Mutating a minibinder against a SnoaL-like protein

The target is a SnoaL-like domain-containing protein from Bacteroidota.

Target sequence: MNNYKALVKEAFSKVLMDPIFDEEMIARYFDVSYRQFVDGKELNYEQFVAHMALVKQRTTRLEFLYNTVIEEGNIVFTNHIVTATKPDGTVASAHLIAEFHIENGKITYCSELSRLLSGPEEDRDLGSAH

Starting binder: SNQMADEVAEVLENEGLDELAEEVVETIEEYQGLGDEKLLQKEVIEAFDKYQAENPDAKSPQMMFLILAIVIAIIRKAFKEAARRAASGQ

Here is the predicted structure of the unmutated complex.
């Protein structure tokens, strides 16, 4: 029995919540064919990697609160809240609904919608899987 | 012929950000020859931040951050290619 939910949560932990930008860790969880869609904007793998580097520059801590995580086949849906702490100590949080696809043990697709809950709008993307 | 600058300009112009494209291209031309990817990235980020402050209605902050990630990806690619060529003796 595959546990695709666990893979997505582990990716969040090892790639997003870890404050260290680590391209090798990203490659362990995300396939080079990866595509991400955020409000109709597509990022490919290299653009996602660059986005992660920017997020790590702008945050000291990311925390995830999972409301719901479900899977059907190789598709995982998450309903979660992310809270980002910036270097100056200020905090922003967002509520995300995201769809992930997994192939051969790696994430190949994400489509997400987010809503800022607190903090300035510019911080909306700090906690997203992008 | 500056491939990095051309690719960045195309991305920004396709988004209707022609003025920012001019500023970022100038930044690339000024800093690229120093061989310091982190410094170039920092200067590009500052150009984006300045543009957003002066033009708050041009794009949403979320869209600007995504476009910045695309531009940074172009810069990273160019420096990886330059490093690869240097390692191969080209």
């Amino acid at each position: 029995m595959n546990n695709y939910k666990a893979l997505v949560k582990e990716a969040f932990s090892k790639v997003l919540m870890d404050p260290i930008f680590d391209e090798e860790m990203i490659a362990r969880y995300f396939d080079v064919s990866y595509r991400q869609f955020v409000d109709g904007k597509e990022l490919n793998y290299e653009q996602f990697v660059a986005h992660m580097a920017l997020v790590k520059q702008r945050t000291t801590r990311l925390e995830f609160l999972y409301n719901t995580v479900i899977e059907e086949g190789n598709i995982v849906f998450t309903n979660h809240i992310v809270t980002a702490t910036k270097p100056d100590g200020t905090v922003a949080s967002a509520h995300l609904i995201a769809e992930f696809h997994i192939e051969n043990g790696k994430i190949t697709y994400c489509s997400e919608l987010s809503r800022l809950l607190s903090g300035p709008e510019e911080d909306r993307d700090l906690g997203s899987a992008h | 012929s500056n491939q990095m600058a051309d690719e960045v300009a195309e991305v920004l112009e396709n988004e209707g950000l022609d003025e920012l494209a001019e500023e970022v291209v100038e930044t690339i031309e000024e800093y690229q020859g120093l061989g310091d990817e982190k410094l170039l990235q920092k200067e590009v980020i500052e150009a984006f931040d300045k543009y957003q402050a002066e033009n708050p209605d041009a794009k949403s902050p979320q869209m600007m951050f995504l476009i910045l990630a695309i531009v940074i990806a172009i810069i990273r690619k160019a420096f990886k290619e330059a490093a690869r060529r240097a390692a191969s003796g080209q």

Nothing here was measured: every structure and binding effect is a computational prediction.

The starting binder is the first incumbent, and this round gives it E15Q+Q62F. Its E15 forms a salt bridge with target K41, and its Q62 hydrogen-bonds to target R124. Does the variant at least match the incumbent? No, its predicted binding falls far short. Q15 only grazes K41, while F62 turns to target V38. Losing both the charge pairing and the hydrogen bond probably outweighs the new hydrophobic contact.

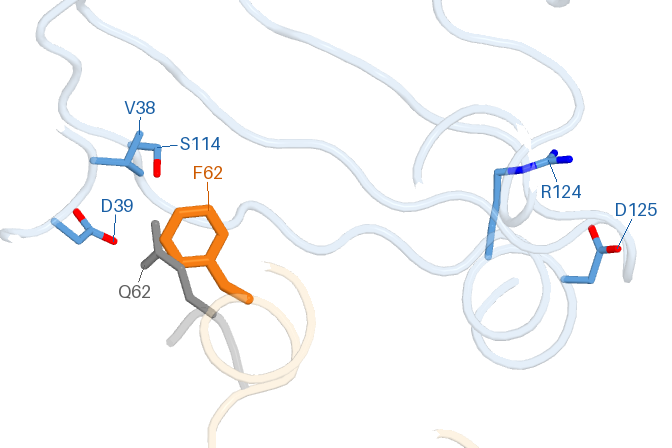
Q62F near target V38, R124 and D125, with the old side chain gray, the new one orange and target residues blue. These views use one predicted model apiece and draw its polar contacts as dashes; the description keeps to bonds found in a majority of the models.

Next comes I72L+R76E, in the binder's fourth helix. I72 rests against target A50 and L54, and R76 pairs with target E23. What is the net effect on binding? A large predicted loss. The variant cannot be placed reliably on the target. A glutamate facing E23 would turn attraction into repulsion, though the leucine may share the blame.

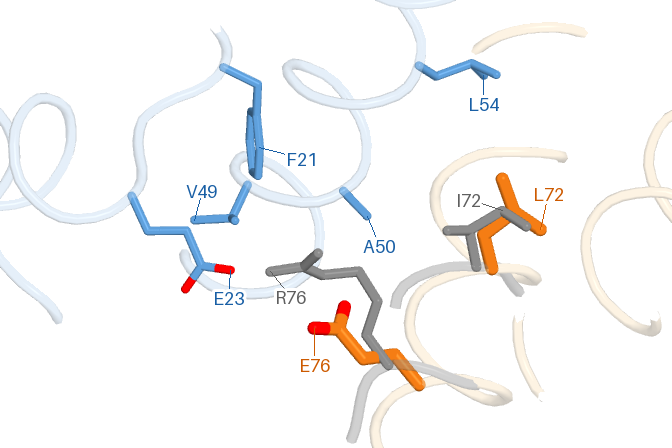
R76E and I72L beside target E23, A50 and L54.

Q62R+R76I replaces the binder's partners for target R124 and E23. Would I regret ordering it? Probably, since predicted binding gets much worse. R62 forms salt bridges with target D39 and D125 but sits near the like-charged R124. I76 cannot pair with E23, and binder K80 loses its bridge to target E46. The new pairings apparently do not cover these costs.

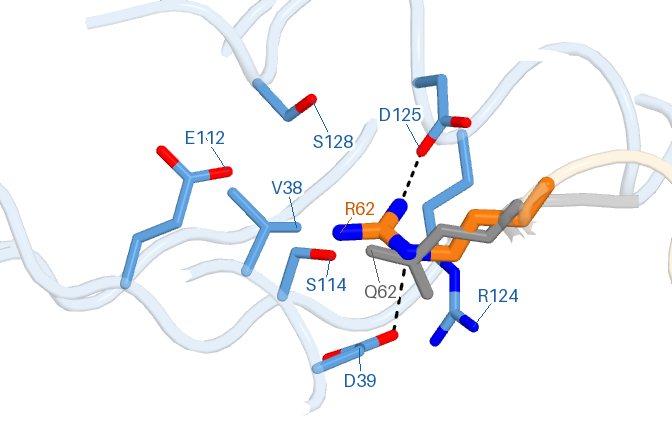
Q62R among target D39, R124 and D125.

E15L+K80L puts leucines where the binder pairs with target K41 (through E15) and with target E23 and E46 (through K80). Does this strengthen or weaken the complex? It is predicted to weaken it greatly, and no dependable binding arrangement emerges. Leucine offers these charged partners no complementary charge, a plausible cause at either site.

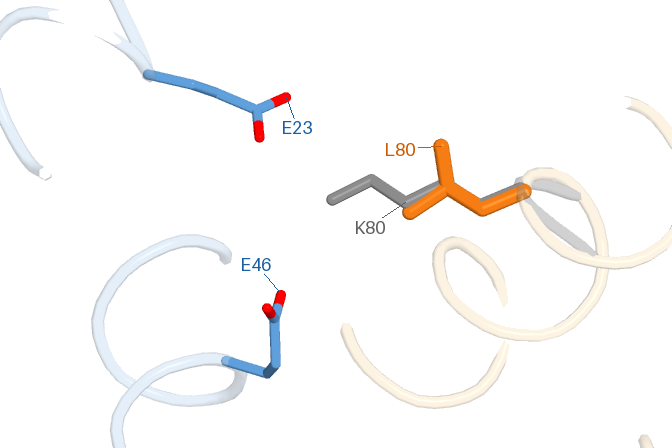
K80L laid onto the incumbent's pose, near target E23 and E46.

Consider Q62N+F65L+R76M+K80T. Binder F65 lies against target H51, L54, V55, R58, D125 and L126, Q62 reaches target R124, and R76 and K80 face the target's glutamates. If the incumbent acquired these mutations, which way would binding move? Downward, by the prediction. L65 retains H51, L54 and R58, but N62 and T80 make no lasting contact and M76 merely brushes target A50. The combined loss of polar contacts and packing is the likely cause.

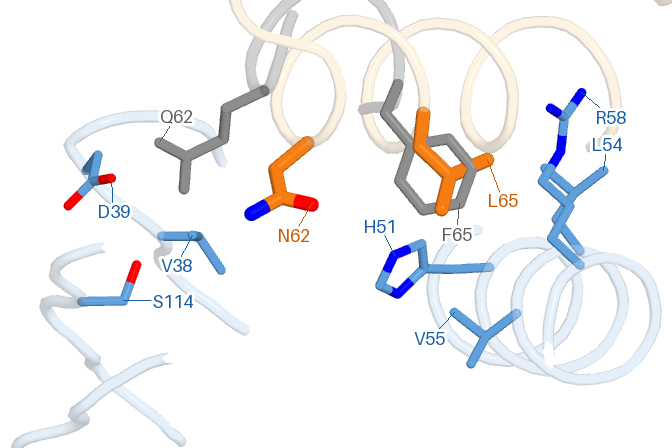
F65L and Q62N with target D39, H51, L54 and R58.

E15D+Q62F+F65D+L66P alters the partners of target K41 and R124, the broadly packed F65, and L66, which touches target V38 and K41. Is this variant worse than the incumbent? Yes, far worse in predicted binding. The binder shifts, with F62 against target S114, R115 and L116. D15 keeps its salt bridge, but D65 hardly reaches target R58. An acid suits a largely hydrophobic patch poorly, and proline can distort a helix, so both are suspects.

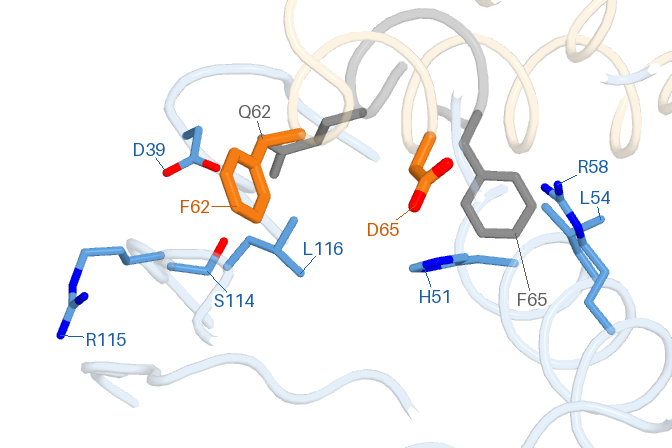
Q62F and F65D near target H51, L54, R58 and L116.

In Q62N+L66N, asparagines replace the glutamine bonded to target R124 and the leucine on target V38 and K41. Does the variant hold the incumbent's level? No, it is predicted to fall short. N62 hydrogen-bonds to target D39, but N66 makes only faint contacts and binder M63 leaves K41. A small polar side chain probably fills the leucine's space poorly.

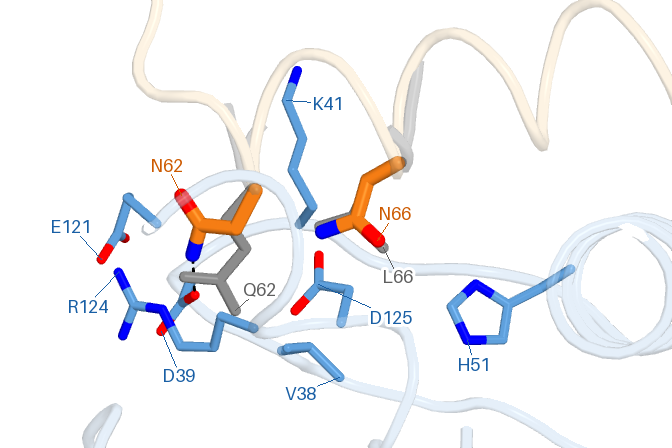
Q62N and L66N near target V38, D39 and K41.

E15D+F65M shortens the acid paired with target K41 and replaces the ring that spans target H51, L54, V55, R58, D125 and L126. What does binding gain or lose overall? The prediction is a net gain, and this variant becomes the incumbent. D15 keeps the salt bridge, and M65 holds H51, L54, V55 and R58 while releasing D125 and L126. Binder Q62 now hydrogen-bonds to target S114. Flexible methionine may fit the target helix more comfortably, but the contacts do not show which mutation helps.

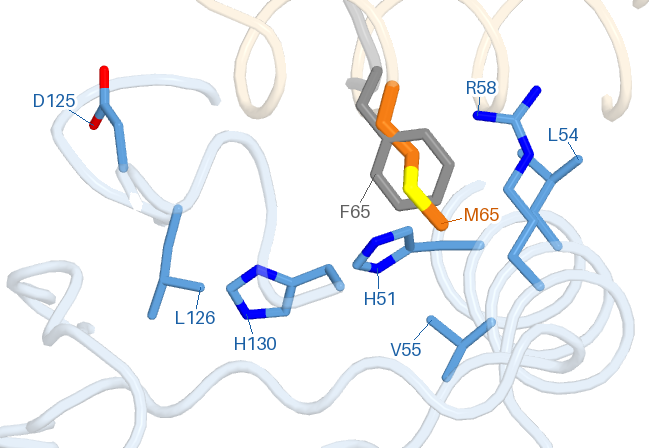
F65M beside target H51, L54, V55 and R58.

A69V+K80L enlarges the binder's alanine against target H51 and removes the lysine paired with target E23 and E46. Is this an order I would regret? Probably, as predicted binding drops sharply. No trustworthy complex is found. Valine may crowd a close approach between helices, but K80L also appeared in an earlier heavy loss and could be responsible alone.

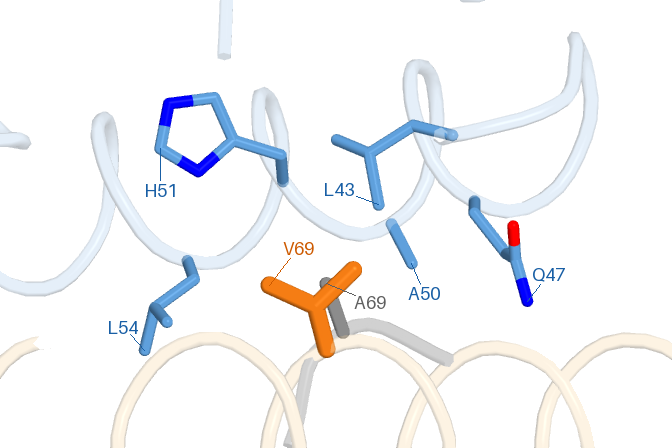
A69V among target Q47, A50 and H51.

Now take D15E+P61N+M63R+L66M. Binder D15 and M63 both meet target K41, P61 has no regular partner, and L66 nestles among target V38, K41, L43 and H51. Is the complex stronger or weaker? Weaker, in the model. E15 loses the salt bridge, R63 brings positive charge close to K41, and M66 gives up V38 and H51. N61 picks up target E122, which seemingly cannot offset the disruption around K41.

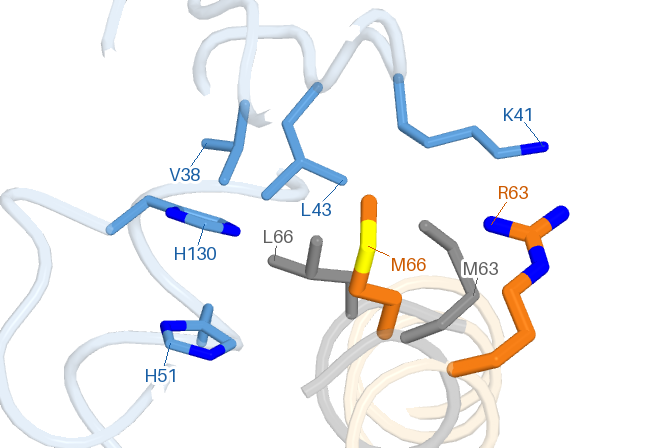
L66M and M63R near target V38, K41, L43 and H51.

Q62I+I72V changes the glutamine bonded to target S114 and the isoleucine that now touches only target A50. Where would these mutations send binding? Most likely upward, according to the prediction, making this the new incumbent. V72 reaches both A50 and target L54, while I62 lightly skims target V38, D39 and S114. The smaller valine may let the helices settle together, though its share is not isolated. The hydrogen bond at position 62 appears dispensable.

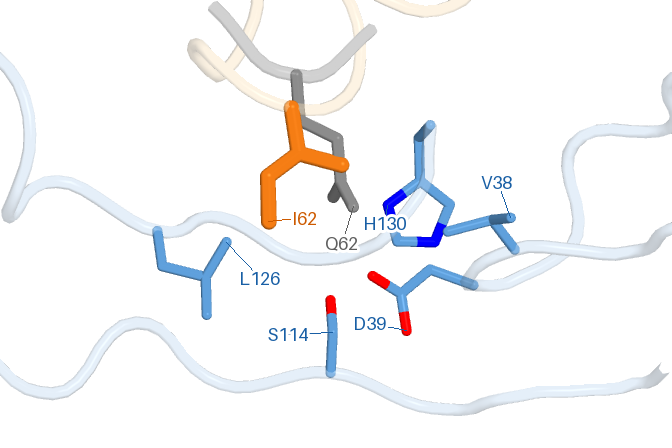
Q62I beside target V38, D39 and S114.

The next round is Q3E+M65L+V72I+R76I. Binder Q3 has no steady partner, M65 covers target H51, L54, V55 and R58, V72 meets target A50 and L54, and R76 pairs with target E23. Does this variant bind worse? No, it is predicted to be about equivalent, and the incumbent stays. L65 loses V55, I72 scarcely meets A50, and the salt bridges from both position 76 and binder K80 disappear. New packing of binder L66 on target H51 and binder I70 on target K41 may compensate. Those bridges are therefore not essential in every setting.

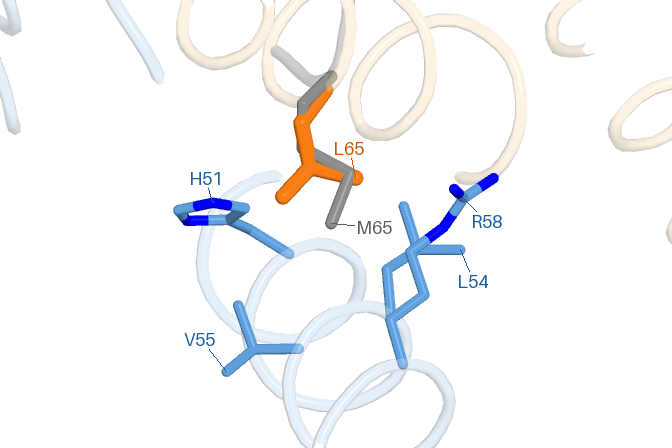
M65L with target H51, L54, V55 and R58.

In E23L+E43K+L68M+I70K, the binder's own E23 and E43 have no steady target contact, L68 touches target L54, and I70 lies on target L43 and Q47. Is the variant at least as good as the incumbent? Yes, it is predicted to surpass it, and it takes over. M68 stays on L54. K70 keeps the old packing and hydrogen-bonds to the backbone of target E42, despite the nearby positive charge of target K41. Binder M63 gains target V38, and binder I67 gains K41. Lysine's long stem and polar tip plausibly suit this site, but the other mutations may contribute, even those at 23 and 43, which still make no contact.

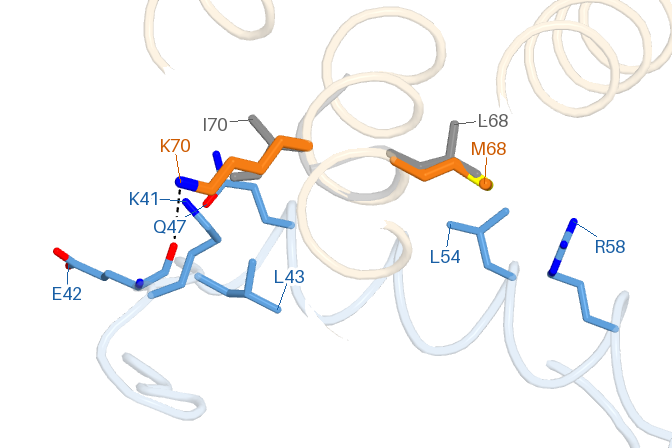
I70K and L68M near target K41, E42, L43, Q47 and L54.

D15P+L66F replaces the acid paired with target K41 and the leucine among target V38, K41, L43 and H51. What is the net effect? A large loss in predicted binding. P15 has no partner, F66 loses H51, and the recently gained contacts of binder M63 and I67 vanish. Proline removes the charge and may disturb the first helix, while the ring may fit the leucine's space badly.

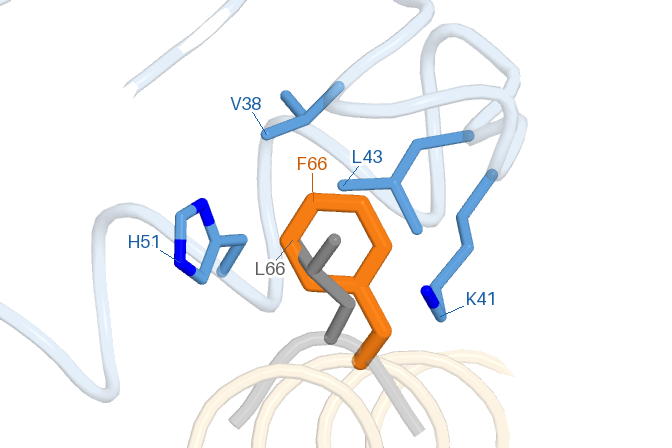
L66F among target V38, K41, L43 and H51.

Then comes D15W+D49W+M63S+A69N. Binder D15 and D49 pair with target K41 and R58 respectively, M63 touches target V38 and K41, and A69 faces target H51. Would ordering it be a mistake for binding? Probably, for the prediction is much worse and the binder's position becomes uncertain. The tryptophans erase charge pairings, serine offers less packing surface, and asparagine may crowd H51. Their separate costs are unknown.

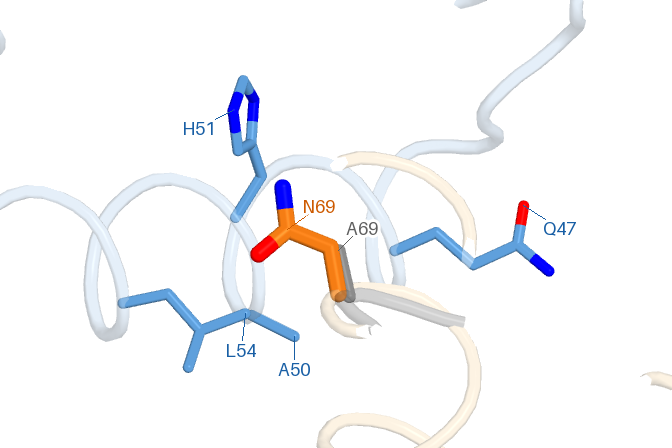
A69N laid onto the incumbent's pose, near target A50 and H51.

Q41N+L66K+K70E+K80E changes binder Q41, which grazes target Q57, along with L66 beside target V38 and K41, K70 at the backbone of target E42, and K80 at target E23 and E46. Do these mutations tighten or loosen the complex? They are predicted to loosen it severely, leaving no reliable docking. K66 would put charge in a hydrophobic site near K41, E70 could not donate the hydrogen bond, and E80 would face other acids. Any of these could contribute.

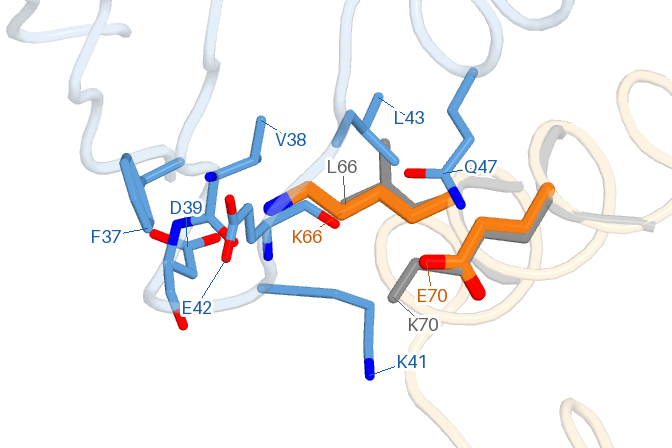
L66K and K70E laid onto the incumbent's pose, near target V38, K41, E42 and L43.

Consider P61L+M68N+R76F+K80E. Binder P61 now rests on target L116 and M68 on target L54, while R76 pairs with target E23 and K80 with target E23 and E46. Which way would binding move? Steeply downward, the prediction says. The model finds no convincing placement. Likely reasons include repulsion between E80 and the target's glutamates, and a polar asparagine against L54.

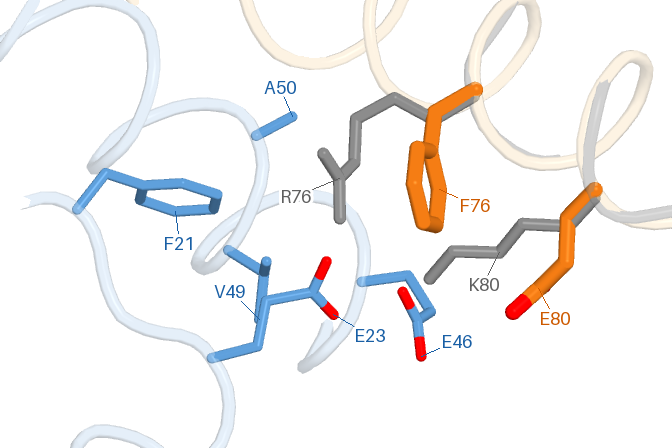
R76F and K80E laid onto the incumbent's pose, near target E23, E46 and A50.

The best design overall carries E15D+E23L+E43K+Q62I+F65M+L68M+I70K+I72V. Its interface is modelled with confidence, and its predicted binding is far better than that of the starting binder.

Final binder: SNQMADEVAEVLENDGLDELAELVVETIEEYQGLGDEKLLQKKVIEAFDKYQAENPDAKSPIMMMLIMAKVVAIIRKAFKEAARRAASGQ

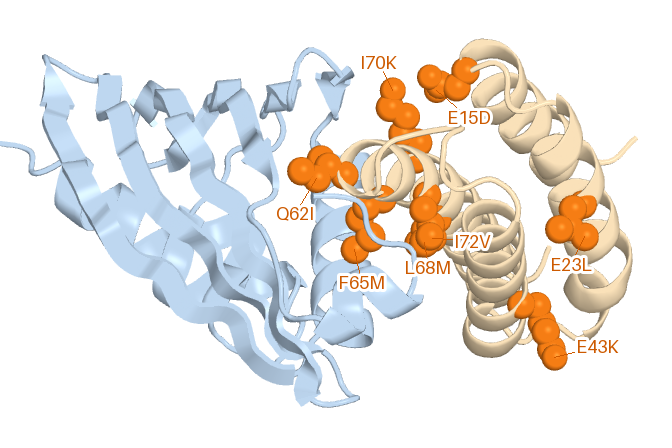
The final complex, with the target pale blue, the binder pale orange and side chains that differ from the start as orange spheres.

The predictions favor a binder whose fourth helix lays moderately sized hydrophobic side chains along the target. Binder M65, M68, A69 and V72, helped by I45, cover target A50, H51, L54 and V55. Binder M63, L66 and I67 meet the patch around target V38 and K41, and P61 and I62 rest on target L116. Every variant replacing L66 or A69 is predicted to bind worse, although always with other mutations present.

Around this core, the predictions favor complementary polar groups: aspartate at binder 15 for target K41, aspartate at 49 for target R58, lysine at 70 for the backbone of target E42, and basic residues at 76 and 80 for target E23 and E46. The salt bridges of that last pair can be lost when packing changes elsewhere, but all variants replacing K80 fare worse. The choices to avoid, as inferred from combined mutations, are acids at 76 or 80, polar or charged residues at 65, 66 or 68, added bulk at 69, and prolines at 15 or 66.